# Side-chain recognition between a nanobody and a bacterial orphan protein

The starting design is a nanobody (VHH) set against a largely helical surface of an orphan protein from Gammaproteobacteria. Structures and outcomes here are all computed, so each change in binding is a prediction rather than a measurement.

Target, possibly one domain of the protein: MNNIELSESGNKLAEEIDRLACDYHIKSDQHEILKWEASILWAKSKDLIEDCGLLETLKDSTLLSKWGSYLVKEIPEVAIKVEEFHQHYNRIKSR

Starting nanobody: DVQLQASGGGSVQAGGSLRLSCVASQNVDNFFEIGWYRQVPGSQRERVALIVGGKISYAGSVEGRFTISRDNAKNSIYLQMNNLKPEDSAVYYCRAFYRNLYWGQGTQVTVSS

Predicted structure:
């Protein structure tokens, strides 16, 4: 899967997750986490196409680790797709 | 659909202060990222100060001297620049990201020795 294909996949997943957030109360942890994850997926998908420095402040994996653990426990069906995307993204960016 | 208007640039002597403003066409909390970049002719734009997911981040060269803040009632962010150095001379841009990336027009900051 090349950068363009992975970017398109990330955008589509972000839209699905953004829509799923609407199924939860706006003040719930699930809503907040899903909106945050959708935003990260949009930012990473953009970064695959054009280096705009969007993720410079997110180089610290602590932020991603906090939300990833919560997703696995609370919304496991989403967590699998998100983890697969991030693994592909990291593989591309390590080259 | 998103518009950003930066202002407040000018000329000051080293050690001086300036405050930049950026007015957005919507609430600044709507953005995943909003903040300030700067560019010297012949170089790429570089990060200065950002609000990302509610957290503030500064470039090392400006930490302790620059402060980013927001005023949601005015759809605005600010950059307070203290103890300015000639190296801070640049065109300053505000930018925002949510789904798409948006840049404002630049405002010139010139710091003389």
């Amino acid at each position: 899967m090349n950068n363009i294909e992975l970017s398109e996949s990330g955008n589509k997943l972000a839209e699905e997750i953004d829509r799923l957030a609407c199924d939860y109360h706006i003040k719930s942890d699930q809503h907040e986490i899903l909106k945050w994850e959708a935003s990260i997926l949009w930012a990473k998908s953009k970064d695959l196409i054009e280096d705009c420095g969007l993720l410079e402040t997110l180089k610290d994996s602590t932020l991603l680790s906090k939300w990833g653990s919560y997703l696995v426990k609370e919304i496991p069906e989403v967590a699998i797709k998100v983890e697969e995307f991030h693994q592909h993204y990291n593989r591309i960016k390590s080259r | 659909d998103v518009q950003l208007q930066a202002s407040g640039g000018g000329s000051v002597q080293a050690g001086g202060s300036l405050r930049l403003s950026c007015v957005a066409s919507q609430n600044v909390d709507n953005f995943f990222e909003i903040g300030w970049y700067r560019q010297v002719p012949g170089s790429q734009r570089e990060r200065v100060a950002l609000i990302v997911g509610g957290k503030i981040s500064y470039a090392g060269s400006v930490e302790g001297r620059f402060t980013i803040s927001r005023d949601n009632a005015k759809n605005s962010i600010y950059l307070q620049m203290n103890n300015l150095k000639p190296e801070d001379s640049a065109v300053y841009y505000c930018r925002a990201f949510y789904r798409n990336l948006y840049w404002g027009q630049g405002t010139q900051v010139t710091v003389s020795s």

Numbering runs sequentially along each chain, without an antibody scheme. In the binder's CDR1 loop, Phe32 rests against the target's Trp36, Ser39, Ile40 and Leu58, while Val52 of CDR2 meets target Thr57. CDR3 supplies the rest. Its Phe97 sits among target Trp42, Ala43, Lys46 and Leu54. Its Tyr98 and Arg99 also lean on Trp42, and the arginine forms a salt bridge with target Glu15. Binder Arg95 hydrogen-bonds to the backbone of target Cys52, which binder Leu101 also touches.

(1) Changing arginine 99 to proline in CDR3 makes predicted binding far weaker. The variant has no reliable placement on the target. Proline cannot pair with target Glu15, offers Trp42 less surface and restricts the backbone, any of which could contribute.

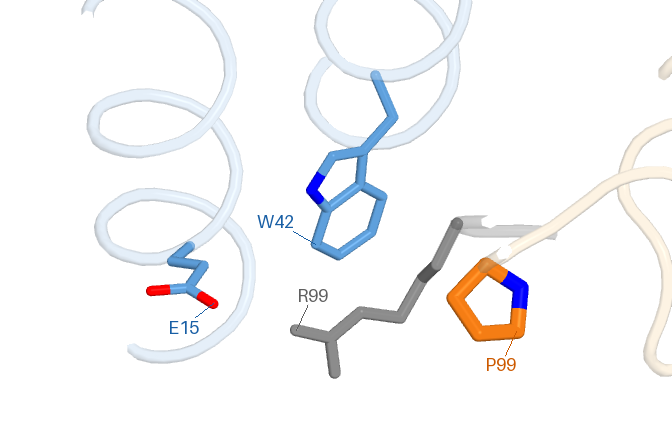
Arginine 99 to proline, overlaid on the earlier pose, with the old side chain gray, the new one orange and target Glu15 and Trp42 blue. In every panel, a dashed line is a polar contact in that particular model; the text follows the consensus of the predictions, so the two can differ.

(2) Arginine 99 to lysine comes out ahead in the prediction and becomes the running best. Lysine keeps the positive charge and the packing against target Trp42 but gives up the salt bridge to Glu15. That bridge appears dispensable, though the contacts do not explain the gain.

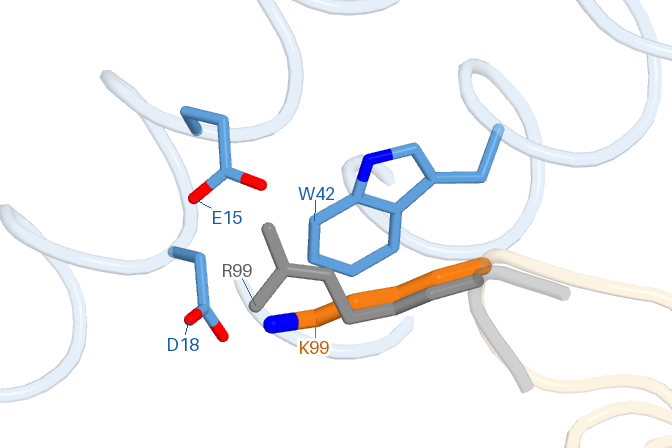
Arginine 99 to lysine, beside target Glu15, Asp18 and Trp42.

(3) Phenylalanine 97 to tyrosine in CDR3 is computed to be highly unfavorable. No dependable pose emerges. The original ring lies against target Trp42, Ala43, Lys46 and Leu54, a mostly nonpolar setting that may have neither room nor a partner for an added hydroxyl.

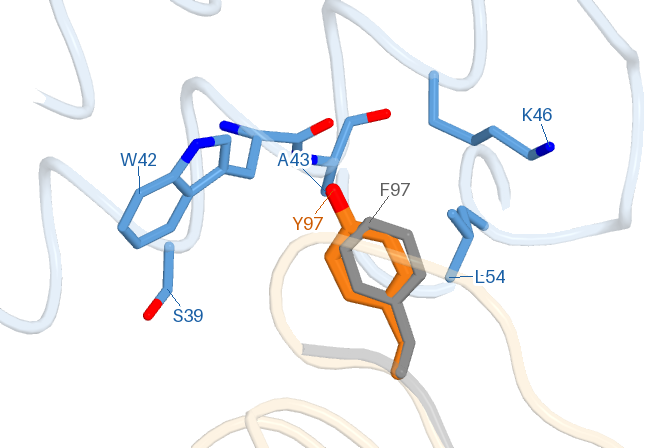
Phenylalanine 97 to tyrosine, overlaid on the earlier pose, with target Trp42, Ala43, Lys46 and Leu54.

(4) With phenylalanine 97 to isoleucine, the design is expected to be a much weaker binder. Its position on the target is uncertain. Isoleucine is hydrophobic but shorter and branched, which suggests that this site needs the reach and flat face of a ring.

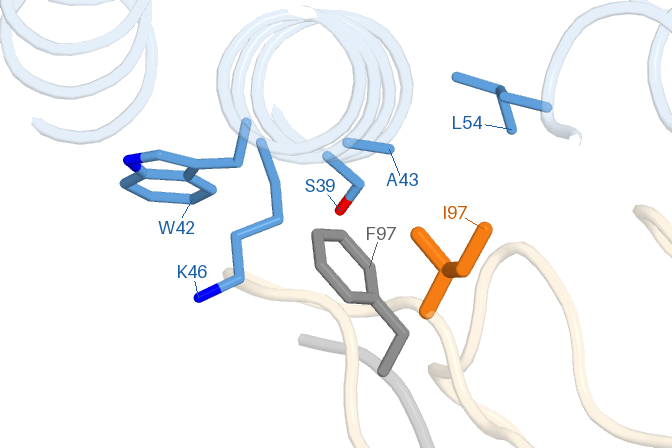
Phenylalanine 97 to isoleucine, among target Trp42, Ala43, Lys46 and Leu54.

(5) Glutamate 33 to arginine in CDR1 is expected to hurt badly. The glutamate only grazes target Leu54, yet the variant cannot be placed reliably. So faint a contact does not explain the loss, and the effect may be indirect.

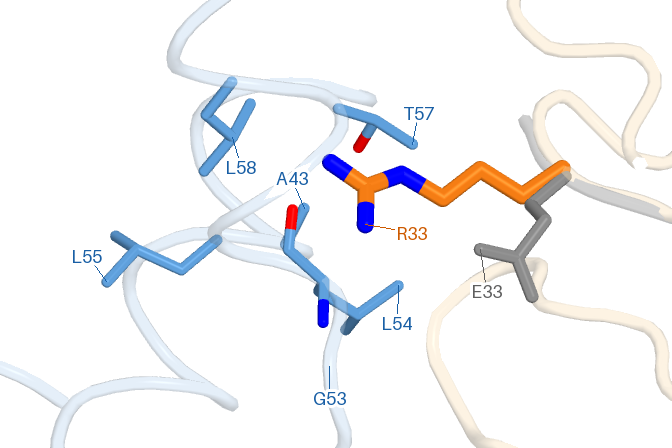
Glutamate 33 to arginine, overlaid on the earlier pose, near target Leu54, Thr57 and Leu58.

(6) Phenylalanine 97 to asparagine falls far behind in the prediction. No convincing complex forms in the model. A small polar amide is presumably a poor replacement for the ring that spans target Trp42 and Leu54.

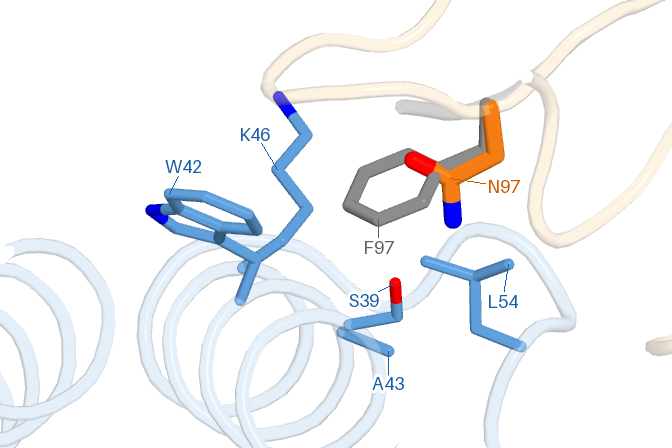
Phenylalanine 97 to asparagine, overlaid on the earlier pose, with target Trp42, Ala43, Lys46 and Leu54.

(7) For tyrosine 98 to aspartate in CDR3, predicted binding is weaker. Tyrosine lies against target Trp42, whereas the short, charged aspartate scarcely reaches it. Lost aromatic packing is the likely cost.

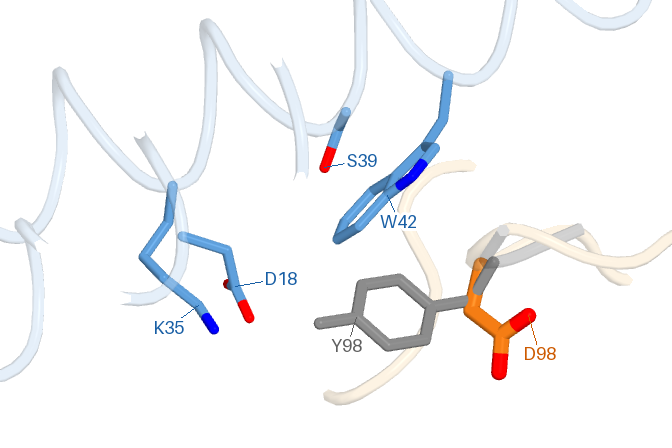
Tyrosine 98 to aspartate, near target Asp18, Lys35, Ser39 and Trp42.

(8) Lysine 99 to methionine is computed to be strongly unfavorable. Lysine lies along target Trp42, while the variant has no well-defined pose. Methionine is similar in length but neutral, so the charge may matter.

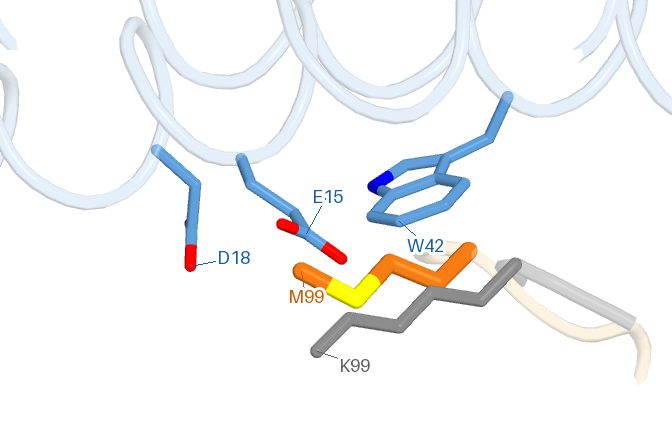
Lysine 99 to methionine, beside target Glu15, Asp18 and Trp42.

(9) Phenylalanine 97 to proline leaves predicted binding much weaker. The binding arrangement is again unresolved. Proline removes the aromatic surface facing target Trp42 and Leu54 and may also distort CDR3.

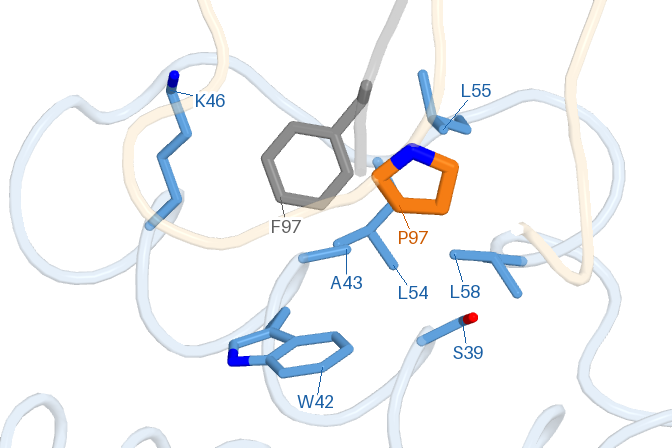
Phenylalanine 97 to proline, among target Trp42, Ala43, Lys46 and Leu54.

(10) Aspartate 29 to tyrosine in CDR1 is expected to help, and it joins Lys99 in the running best. Neither side chain holds a consistent contact with the target, so the interface offers no direct explanation for the benefit of trading a negative charge for a ring.

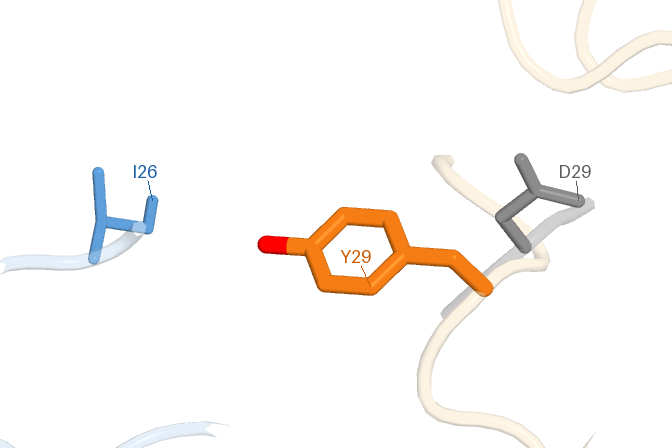
Aspartate 29 to tyrosine, with target Ile26.

(11) Asparagine 30 to phenylalanine in CDR1 makes predicted binding stronger and is carried forward. Asparagine only brushes target Lys35 and Ser39. Phenylalanine lies across target His31, Glu32, Lys35 and Trp36, and its backbone hydrogen-bonds to Ser39. Its neighbors adjust too: binder Tyr29 now packs against and hydrogen-bonds to target Glu32, while binder Phe32 trades its packing with Trp36 and Ser39 for a backbone hydrogen bond to Ser39. The new ring seems to seat the whole loop along the helix.

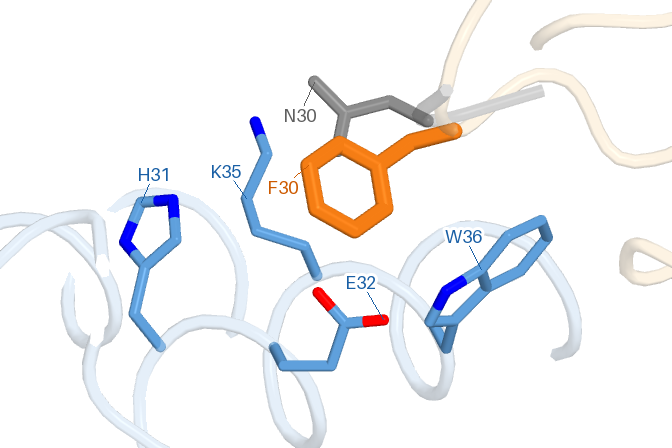
Asparagine 30 to phenylalanine, beside target His31, Glu32, Lys35 and Trp36.

(12) Phenylalanine 30 to leucine comes out behind in the prediction. Leucine makes no lasting contact, and binder Tyr29 lets go of target Glu32. Binder Phe32 loses its backbone hydrogen bond and returns to packing against target Trp36 and Ser39. A new contact between binder Val52 and target Leu63 does not compensate. The reversal suggests that the loop's arrangement depends on the ring.

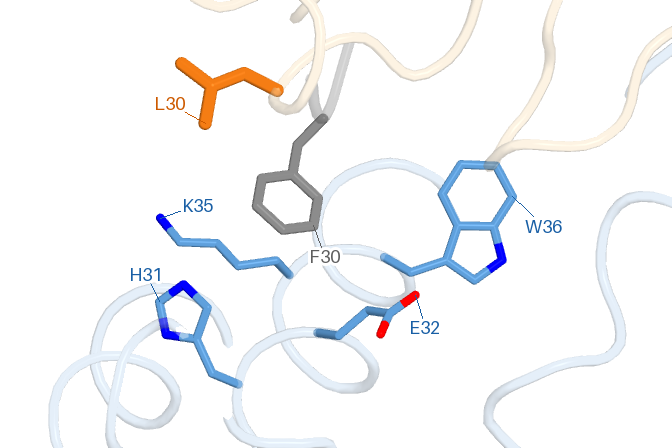
Phenylalanine 30 to leucine, beside target His31, Glu32, Lys35 and Trp36.

(13) Asparagine 100 to aspartate in CDR3 leaves predicted binding about the same, and the running best keeps asparagine. Its hydrogen bond to target Lys46 becomes a salt bridge in the variant. The added attraction may be offset by the cost of stripping water from a charged group.

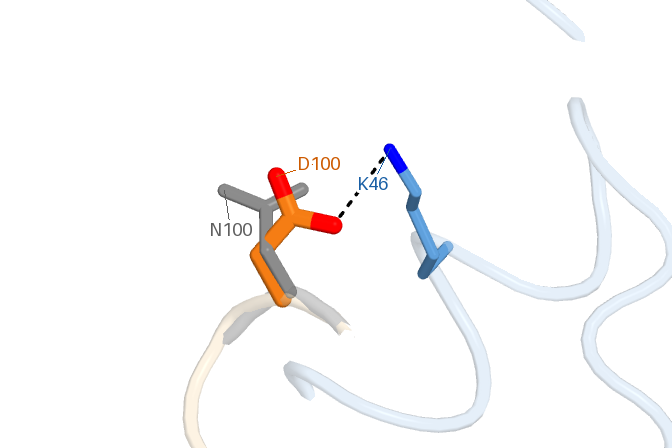
Asparagine 100 to aspartate, with target Lys46.

(14) Glutamate 33 to isoleucine is expected to give a far weaker binder. The light touch on target Leu54 gives way to a model with no trustworthy pose. Since both a basic and a hydrophobic replacement fare poorly, glutamate may support the binder's own loop structure, although the contacts do not show this.

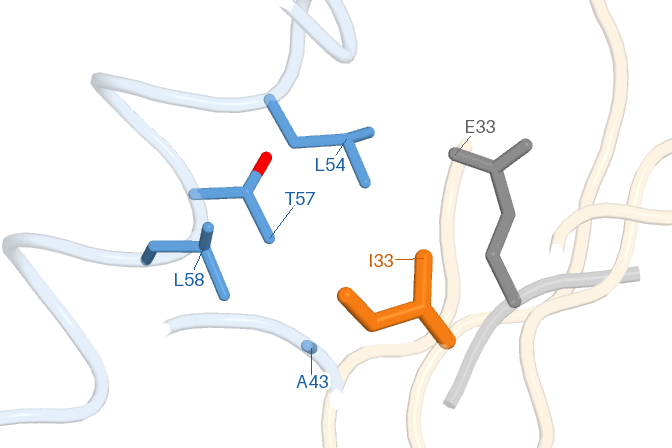
Glutamate 33 to isoleucine, near target Ala43, Leu54, Thr57 and Leu58.

(15) Lysine 99 to glutamate is computed to be very unfavorable. Glutamate still rests on target Trp42, and binder Tyr98 even gains hydrogen bonds to target Asp18 and Lys35. The contacts alone would not suggest a loss, but repulsion from the target's acidic Glu15 and Asp18 is a plausible cause.

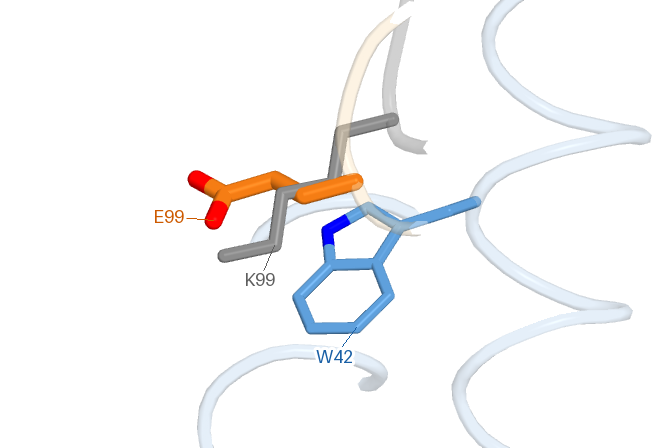
Lysine 99 to glutamate, with target Trp42.

(16) Asparagine 100 to leucine is expected to hurt. Leucine's side chain cannot hydrogen-bond to target Lys46 and finds no other stable contact. Together with round 13, this points to a need for an oxygen that can accept a bond from the lysine.

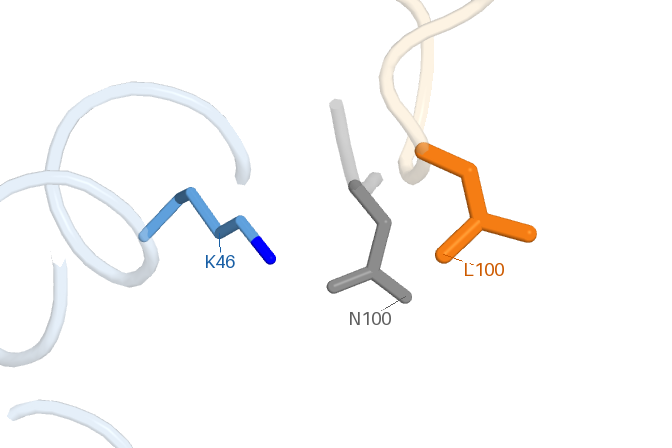
Asparagine 100 to leucine, with target Lys46.

(17) Phenylalanine 97 to tyrosine, now made with Tyr29 and Phe30 in the binder, again comes out far behind in the prediction. This time there is a pose to inspect: tyrosine keeps target Ala43 and Lys46 but loses Trp42 and Leu54. Binder Phe32 also loses a contact with Leu54, and binder Asn100 its bond to Lys46. The hydroxyl apparently displaces the ring and unsettles its neighbors.

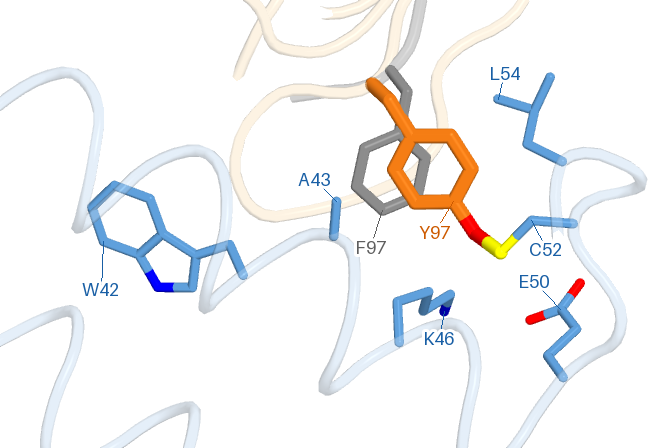
Phenylalanine 97 to tyrosine, among target Trp42, Ala43, Lys46 and Leu54.

(18) When lysine 99 to methionine is repeated on this running best, predicted binding is again much weaker. Methionine lies against target Trp42 as lysine does, which supports the inference that packing without a positive charge is insufficient here.

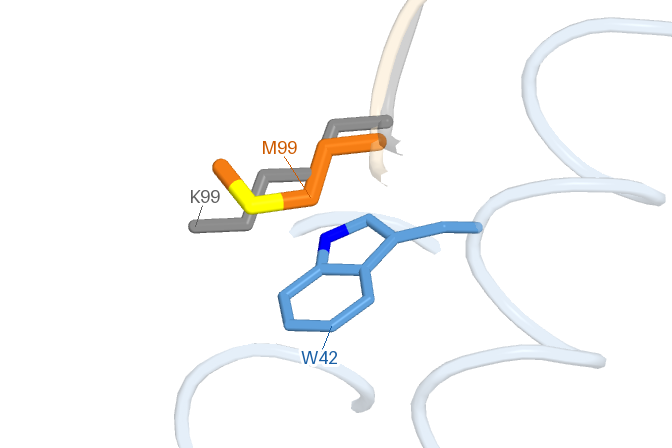
Lysine 99 to methionine, with target Trp42.

The best design overall comes from round 11 and carries three substitutions: aspartate 29 to tyrosine, asparagine 30 to phenylalanine and arginine 99 to lysine. It is expected to be a far stronger binder than the starting design, and its interface is modelled with confidence.

Final nanobody: DVQLQASGGGSVQAGGSLRLSCVASQNVYFFFEIGWYRQVPGSQRERVALIVGGKISYAGSVEGRFTISRDNAKNSIYLQMNNLKPEDSAVYYCRAFYKNLYWGQGTQVTVSS

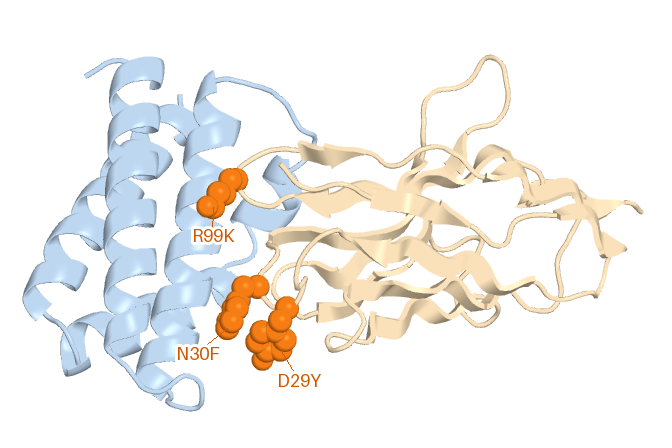
The whole final complex, with the target pale blue, the binder pale orange and the side chains that differ from the start as orange spheres.

The predictions favor a binder that lays aromatic rings on two parts of this target. In CDR3, Phe97 fits among target Trp42, Ala43, Lys46 and Leu54, with Tyr98 adding another ring against Trp42. In CDR1, Phe30 covers the target helix from His31 to Trp36, flanked by Tyr29 on target Glu32 and Phe32 on a mostly nonpolar patch that includes target Ile40, Leu54 and Leu58. Binder Phe32, Val52, Arg95 and Leu101 all make contacts, but their preferences are untested.

Around the rings, the predictions favor a positive side chain at binder position 99, with lysine ahead of arginine, and asparagine or aspartate at 100 to meet target Lys46. They argue against replacing Phe97, even with tyrosine, and against swapping the rings at 30 and 98 for smaller side chains. Also best avoided are neutral or acidic residues at 99, a nonpolar one at 100, and changes to the binder's Glu33, which appears to matter much more than its slight contact suggests.